# A nanobody against a Mycoplasma ribosomal-protein-alanine acetyltransferase

The target is a ribosomal-protein-alanine acetyltransferase from an unclassified Mycoplasma.

Target sequence: MIKEIAKEKVINIFNIDEIDSPFRKYFCYEEEDILGYFCIDIIYEKIELVNIFVKNEYRNRKIGTFMLKYLIDFARNNNIYNITLEVDENNIYAIKLYEKCGFIKKAIRKNYYNNSDGILMELII

Starting nanobody, numbered sequentially along the chain: QVQLVESGGGLVQAGGSLRLSCAASGFTYPINIMAWYRQAPGKEREWVAAIIVSAGITKYADSVKGRFTISRDNAKNTVYLQMNSLKPEDTAVYYCYVRSFGHYWGQGTQVTVSA

The two are predicted to dock like this:
């Protein structure tokens, strides 16, 4: 099940290093335990997916897909115009997952990551 | 090329005021958020004040409410932080932050508040 949770609970379970924001919300994927999380910034009619993470031992269970689909439905239900994100050009698996969910590559930021470019992607709702 | 240029930092006595400025240029996409963060030695960088550009909505950290005011000059793409009633605990490097299609940070400006 996916639900909103407090930042402090995410810190206690995951090693997060995202810089804080007054627009931030945290969500988790929970079965018996919390197996993954994502965080977003809600900026009027726009959402940025700031981070999405699944515990390594649970990566083969499509938990990331479930979280993305939940986020897209959340955006539809809340008058959101778009969802944006940044991803390392070398993270081919994540890029394909985002494209499968309807995200489109929109821009490149050269050398945004260590030795690689960042790809800006967008889904218009 | 995107540039964020902060100015206005310095040394001030407790109770004094400073006004920080950040001039933003080179953005291809609309600016969504302009904000100020700060980082004291040995501490995490924390948000201080933010403005959602399209709506003119402002937000403040509890520690600065009533003392700091964020504002923006639309014509110049410049964001300001008016800091009044400064306290020694406001001492930090202050960073301009812009959210456009992506995250952008300035180099930082030092604010030092002496007792």
């Amino acid at each position: 099940m996916i639900k909103e949770i407090a930042k402090e609970k995410v810190i206690n379970i995951f090693n997060i290093d995202e810089i804080d924001s007054p627009f931030r919300k945290y969500f988790c994927y929970e079965e018996e335990d919390i197996l993954g999380y994502f965080c977003i910034d809600i900026i009027y009619e726009k959402i940025e997916l700031v981070n999405i993470f699944v515990k390594n031992e649970y990566r083969n269970r499509k938990i990331g897909t479930f979280m993305l689909k939940y986020l897209i439905d959340f955006a539809r239900n809340n008058n959101i115009y778009n969802i944006t994100l940044e991803v390392d050009e070398n993270n081919i698996y994540a890029i394909k997952l985002y494209e499968k969910c309807g995200f489109i590559k929109k821009a490149i930021r050269k050398n945004y990551y260590n030795n690689s470019d960042g790809i800006l992607m967008e889904l218009i709702i | 090329q995107v540039q964020l240029v902060e100015s206005g930092g310095g040394l001030v006595q407790a109770g004094g005021s400073l006004r920080l400025s950040c001039a933003a240029s080179g953005f291809t996409y609309p600016i969504n958020i302009m904000a100020w963060y700060r980082q004291a030695p040995g501490k995490e960088r924390e948000w201080v004040a933010a403005i959602i550009v399209s709506a003119g909505i402002t937000k403040y950290a509890d520690s600065v409410k009533g003392r700091f005011t964020i504002s923006r000059d639309n014509a110049k793409n410049t964001v300001y932080l008016q800091m009044n009633s400064l306290k020694p605990e406001d001492t930090a490097v202050y960073y301009c932050y812009v959210r456009s299609f992506g995250h952008y940070w300035g180099q930082g400006t030092q604010v030092t508040v002496s007792a």

All structures and effects here come from comparing computed models, and none is measured.

## Arginine 99 to glutamate, glycine 102 to tryptophan

In the binder's CDR3, Arg99 forms salt bridges with the target's Asp41 and Glu48, while Gly102 grazes its Glu86, Arg109 and Leu120. Swap in glutamate and tryptophan, and the predicted result is a weaker binder. Trp102 makes broad contact, but Glu99 faces the like charge of Glu48, and repulsion probably contributes to the loss.

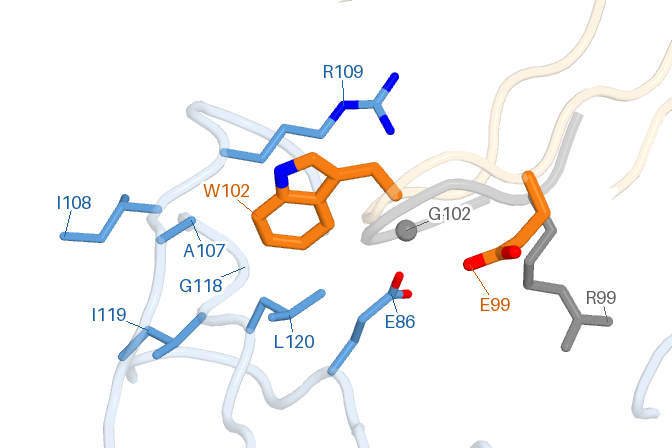
Arginine 99 to glutamate and glycine 102 to tryptophan, with the target's Glu86, Arg109 and Leu120 (old side chains gray, new orange, target blue). Dashes in these pictures mark polar contacts in a single prediction; only those that persist from model to model count as bonds in the text.

## Serine 54 to aspartate, tyrosine 104 to phenylalanine

Ser54 in CDR2 brushes the target's Tyr44, and Tyr104 in CDR3 rests on its Arg109. Relative to the starting design, this mutant is predicted to bind better. Asp54 gains a salt bridge to the target's Lys46, a plausible benefit, while Phe104 keeps the arginine contact. Both mutations enter the working design.

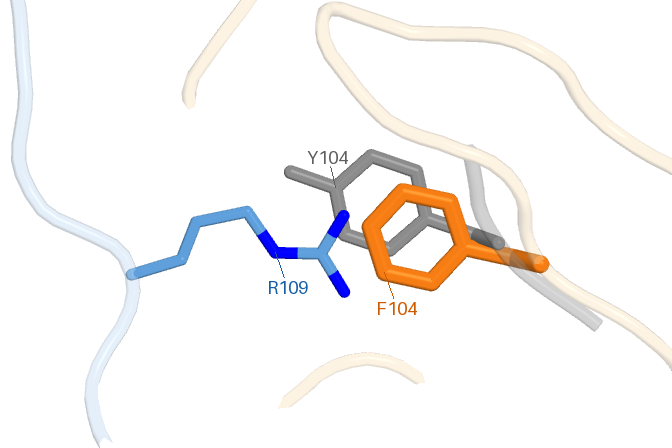
Tyrosine 104 to phenylalanine, with the target's Arg109.

## Isoleucine 57 to lysine, arginine 99 to serine

Ile57 in CDR2 has no steady partner, whereas Arg99 has its salt bridges and lies against the target's Ile43. Predicted affinity for this mutant goes down. Lys57 finds no partner either, and Ser99 scarcely reaches Ile43 or Glu48, suggesting that serine is too short.

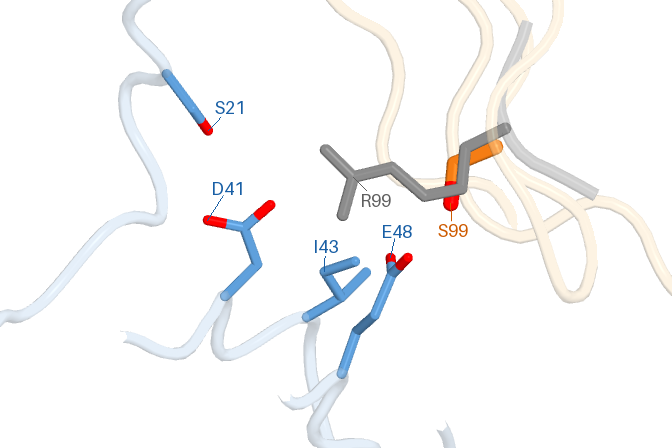
Arginine 99 to serine, with the target's Asp41, Ile43 and Glu48.

## Alanine 55 to glycine, histidine 103 to arginine

Ala55 in CDR2 touches the target's Tyr44, and His103 in CDR3 hydrogen-bonds to its Glu48. Given glycine and arginine, the binder is expected to hold the target less well. Both contacts disappear, and a backbone hydrogen bond between Arg103 and the target's Tyr112 apparently cannot replace them.

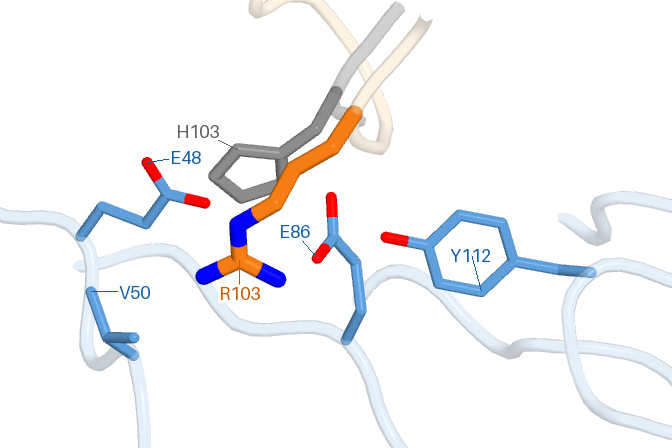
Histidine 103 to arginine, with the target's Glu48 and Tyr112.

## Glycine 102 to phenylalanine, phenylalanine 104 to tyrosine

In the working design, the backbone of Gly102 hydrogen-bonds to the target's Glu86, and Phe104 leans on its Arg109. With this pair of mutations, modelled binding gets worse. Phe102 gains packing but loses the hydrogen bond, and Tyr104 barely meets Arg109. A ring at 102 may push the loop out of place.

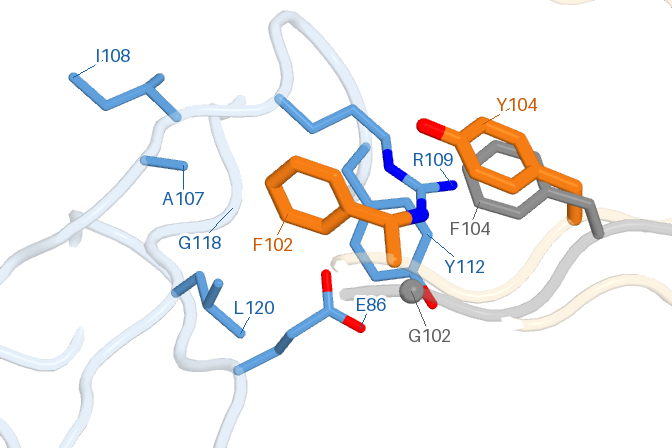
Glycine 102 to phenylalanine and phenylalanine 104 to tyrosine, with the target's Glu86, Arg109 and Leu120.

## Tyrosine 29 to arginine, arginine 99 to threonine

Tyr29 in CDR1 touches the target's Ala107 and hydrogen-bonds to its Lys106 backbone, while Arg99 bridges Asp41 and Glu48. Swap in arginine and threonine, and the binder ends up weaker in the model. Arg29 pairs with the target's Glu122, but Thr99 only skims Ile43. The new salt bridge seems not to repay the lost contacts.

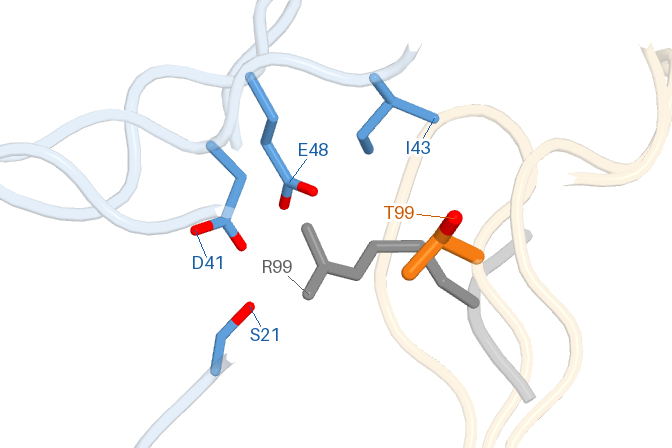
Arginine 99 to threonine, with the target's Asp41, Ile43 and Glu48.

## Isoleucine 33 to methionine, phenylalanine 101 to arginine

Ile33 in CDR1 sits against the target's Phe23 and Ile43, and Phe101 in CDR3 against its Thr84, Lys106, Leu120 and Met121. Relative to the working design, this mutant is predicted to bind far worse. The model cannot place it reliably, so its contacts are unknown. Putting a charge into the Phe101 site is one possible cause.

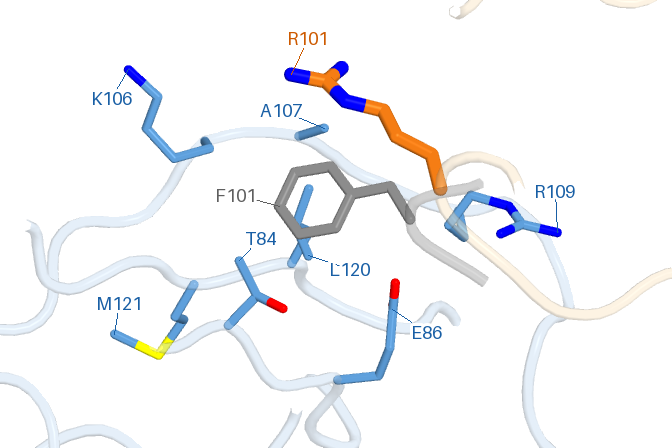
Phenylalanine 101 to arginine, with the target's Thr84, Lys106, Leu120 and Met121.

## Tyrosine 29 to arginine, arginine 99 to lysine

Tyr29 contacts the target's Lys106 and Ala107, and Arg99 reaches both Asp41 and Glu48. Predicted affinity for this mutant falls. Lys99 keeps the Glu48 salt bridge but loses Asp41, and Arg29 merely grazes Lys106. Conserving the charge at 99 appears insufficient, at least without the ring at 29.

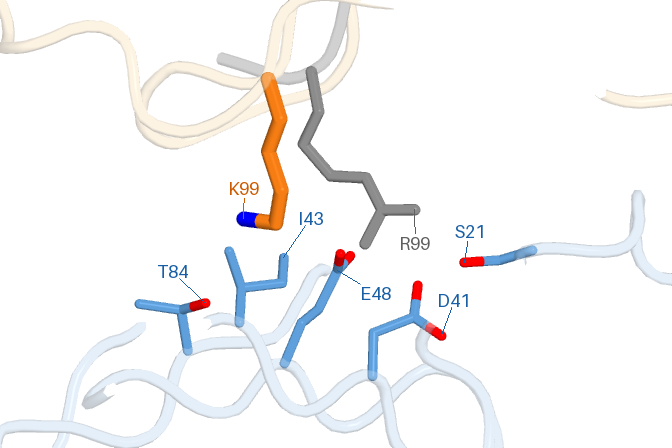
Arginine 99 to lysine, with the target's Asp41, Ile43 and Glu48.

## Tyrosine 29 to asparagine, phenylalanine 101 to valine

These aromatic residues cover neighboring target surface, Tyr29 at Ala107 and Phe101 around Leu120. If the binder is given asparagine and valine, it is expected to bind much more weakly. Asn29 has no lasting contact and Val101 makes only glancing ones, so both are probably too small to replace the rings.

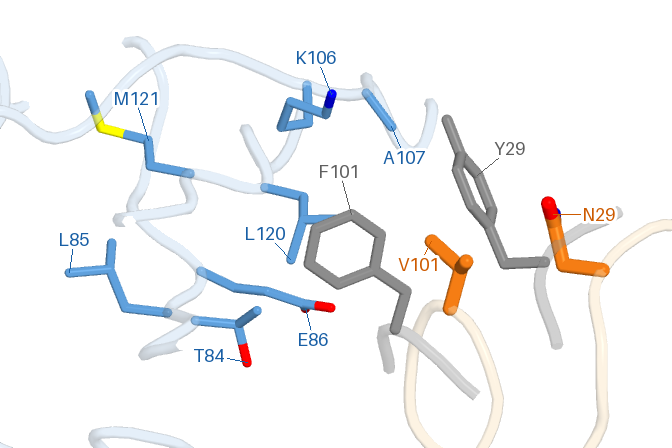
Phenylalanine 101 to valine and tyrosine 29 to asparagine, with the target's Lys106, Ala107 and Leu120.

## Glycine 102 to asparagine, phenylalanine 104 to tyrosine

Gly102 bonds through its backbone to the target's Glu86, and Phe104 lies on Arg109. For this mutant, computed binding gets far worse. Asn102 hydrogen-bonds to Arg109, but Tyr104 loses contact, and the binder's Tyr29, Asn32 and Ile52 each lose a partner. Such scattered losses suggest that the whole binder shifts.

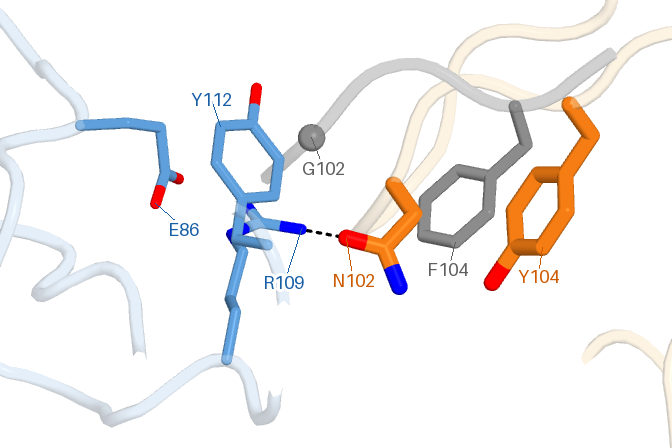
Glycine 102 to asparagine and phenylalanine 104 to tyrosine, with the target's Glu86 and Arg109.

## Phenylalanine 101 to valine, glycine 102 to serine

Phe101 spans the target's Thr84, Lys106, Leu120 and Met121, beside the bond from Gly102 to Glu86. Swap in valine and serine, and the model gives a much weaker binder. Ser102 hydrogen-bonds to Glu86 and Arg109, yet Val101 retains only Leu120. Polar gains apparently cannot offset the lost aromatic packing.

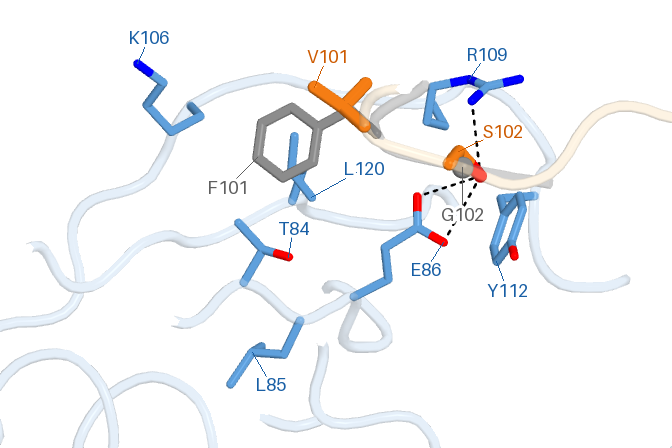
Phenylalanine 101 to valine and glycine 102 to serine, with the target's Thr84, Glu86, Arg109 and Leu120.

## Asparagine 32 to aspartate, arginine 99 to tyrosine

Asn32 in CDR1 hydrogen-bonds to the target's Lys46, and Arg99 pairs with its Asp41 and Glu48. Relative to the working design, this mutant probably binds better, by the model's estimate. Asp32 turns the hydrogen bond into a salt bridge. Tyr99 gives up arginine's salt bridges, but lies against the target's Ile43 and Glu48 and hydrogen-bonds to Thr84. Position 99 thus seems able to trade charge for a well-fitted polar ring, although either mutation could supply the gain. Both are carried forward.

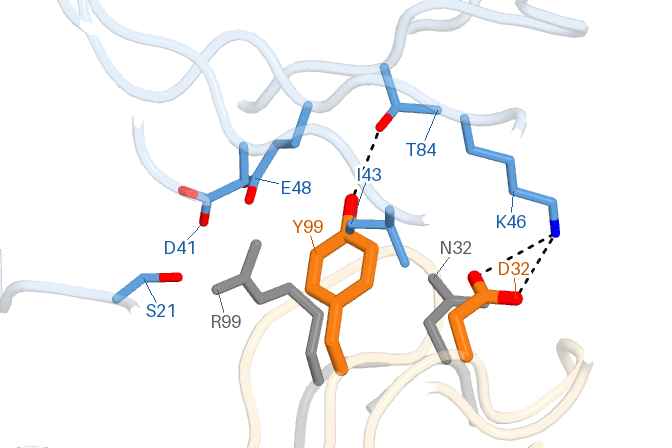
Arginine 99 to tyrosine and asparagine 32 to aspartate, with the target's Ile43, Lys46, Glu48 and Thr84.

## Tyrosine 29 to methionine, isoleucine 33 to valine

Tyr29 rests on the target's Ala107, and Ile33 on its Phe23 and Ile43. Predicted affinity for this mutant drops. Val33 keeps both partners with a smaller side chain, while flexible Met29 settles on none. The missing ring is the more visible explanation.

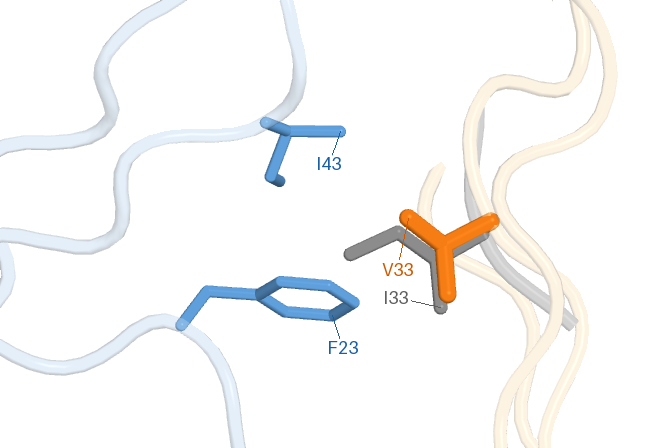
Isoleucine 33 to valine, with the target's Phe23 and Ile43.

## Tyrosine 99 to tryptophan, phenylalanine 101 to tyrosine

Tyr99 hydrogen-bonds to the target's Thr84, which Phe101 also touches along with Lys106, Leu120 and Met121. Given these larger rings, the binder is expected to bind far less well. Trp99 hydrogen-bonds to the target's Glu48 instead, while Tyr101 bonds to Glu122 and leaves Lys106 and Met121. The binder's Asp32 and Ile52 also lose packing, which hints at crowding.

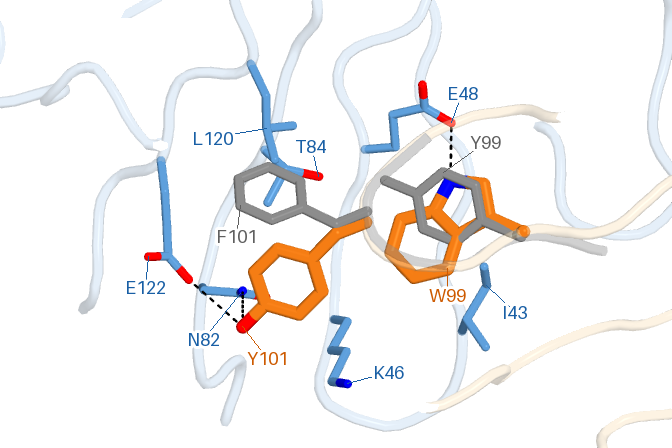
Phenylalanine 101 to tyrosine and tyrosine 99 to tryptophan, with the target's Glu48, Thr84, Leu120 and Glu122.

## Alanine 50 to glycine, phenylalanine 104 to tyrosine

Ala50 in CDR2 touches the target's Phe23, and Phe104 its Arg109. Here, predicted binding gets much worse. Tyr104 stays on Arg109, but Gly50 loses Phe23 and framework Trp47 parts from the target's Ser21. The alanine methyl may help seat this loop of the target, though its effect is not isolated.

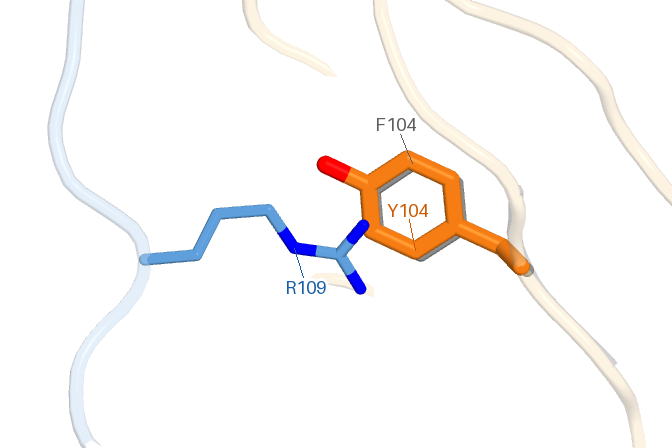
Phenylalanine 104 to tyrosine, with the target's Arg109.

## Aspartate 32 to tyrosine, tyrosine 99 to phenylalanine

Asp32 forms a salt bridge with the target's Lys46, and the Tyr99 hydroxyl bonds to its Thr84. Swap in tyrosine and phenylalanine, and a far weaker binder is predicted. Tyr32 still hydrogen-bonds to Lys46 but lacks the charge, while Phe99 keeps its packing without the Thr84 bond. Either polar loss could be responsible.

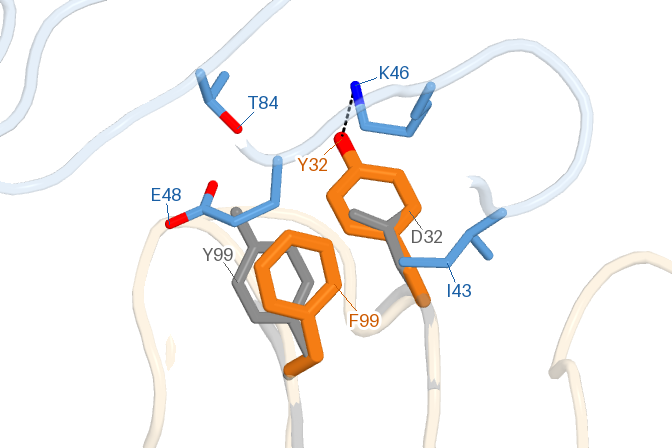
Tyrosine 99 to phenylalanine and aspartate 32 to tyrosine, with the target's Lys46, Glu48 and Thr84.

## Phenylalanine 101 to isoleucine, glycine 102 to glutamine

Phe101 covers the target's patch around Leu120, and Gly102 now only brushes Glu86 and Arg109. Relative to the working design, this mutant is expected to bind much worse. Ile101 holds only Leu120, and Gln102 meets Arg109 while the binder's Phe104 loses it. Hydrophobicity alone seems no substitute for a flat ring at 101.

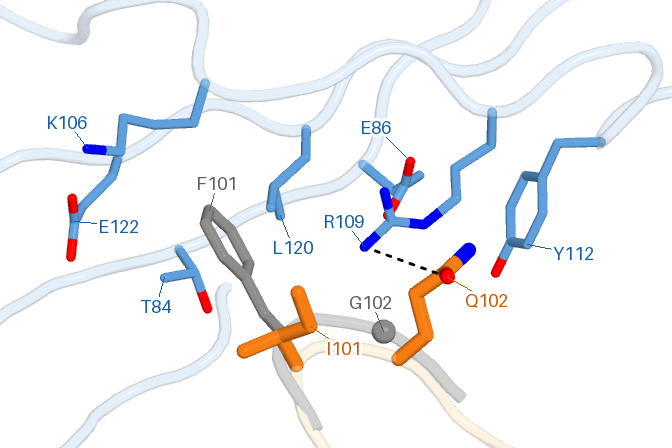
Phenylalanine 101 to isoleucine and glycine 102 to glutamine, with the target's Thr84, Arg109 and Leu120.

## Tyrosine 29 to phenylalanine, glycine 102 to alanine

Tyr29 lies on the target's Ala107, and Gly102 is in slight contact with its Glu86 and Arg109. Predicted affinity for this mutant goes up. Phe29 preserves the ring contact, and Ala102 fits against the target's Arg109 and Leu120. A methyl group probably fills the gap without disturbing the loop. Both mutations join the working design.

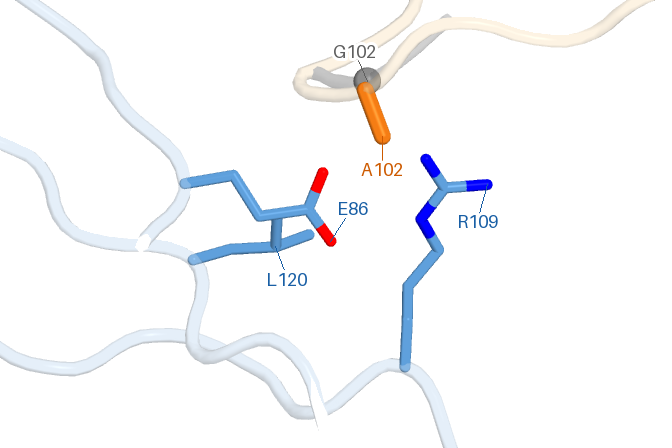
Glycine 102 to alanine, with the target's Glu86, Arg109 and Leu120.

## Alanine 102 to isoleucine, phenylalanine 104 to methionine

Ala102 and Phe104 both touch the target's Arg109, and Ala102 also meets Leu120. If the binder is given isoleucine and methionine, it is predicted to bind far more weakly. Ile102 reaches more target surface, but Met104 hardly touches Arg109, and framework Tyr37 and Trp47 lose contacts with the target's Ile19, Asp20 and Ser21. Extra bulk at 102 may tilt the binder.

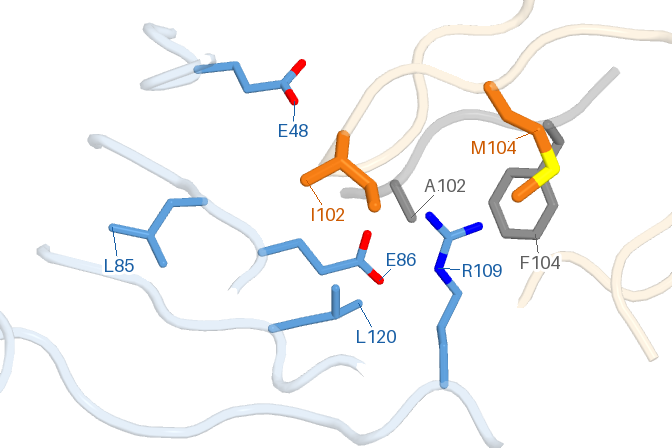
Alanine 102 to isoleucine and phenylalanine 104 to methionine, with the target's Glu86, Arg109 and Leu120.

## The resulting design

The best design carries Phe29, Asp32, Asp54, Tyr99, Ala102 and Phe104. Its interface is modelled with confidence, and it is predicted to bind far better than the start.

Its sequence: QVQLVESGGGLVQAGGSLRLSCAASGFTFPIDIMAWYRQAPGKEREWVAAIIVDAGITKYADSVKGRFTISRDNAKNTVYLQMNSLKPEDTAVYYCYVYSFAHFWGQGTQVTVSA

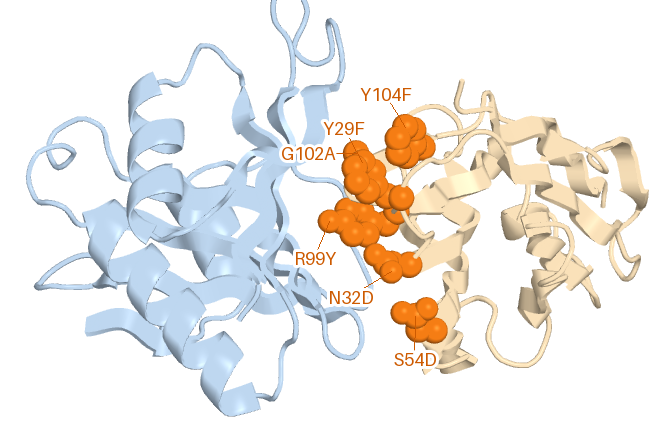
The final complex, with the target pale blue, the binder pale orange and the side chains that differ from the start as orange spheres.

## What the target wants from a binder

Because the mutations come in pairs, these preferences are inferences. In CDR3, the predictions favor tyrosine at 99, packed on the target's Ile43 and Glu48 and bonded to Thr84, and phenylalanine at 101 over the Leu120 patch. They favor alanine at 102, histidine at 103 for the target's Glu48, and phenylalanine at 104 against its Arg109.

In CDR1, they favor an aromatic ring at 29 on the target's Ala107 and aspartate at 32 opposite Lys46. Asp54 also stays, although its salt bridge is absent from the final model. The binder's Ile33, Ala50, Ile52 and Lys59 surround the target's Phe23, Ala55 meets Tyr44, and framework Tyr37, Trp47 and Trp105 hold the loop from Ile19 to Pro22.

The predictions weigh against replacing Phe101, going beyond alanine in size at 102, putting short or acidic side chains at 99, and trimming the contacting alanines to glycine. New contacts seem to help only when the rest of the interface stays seated.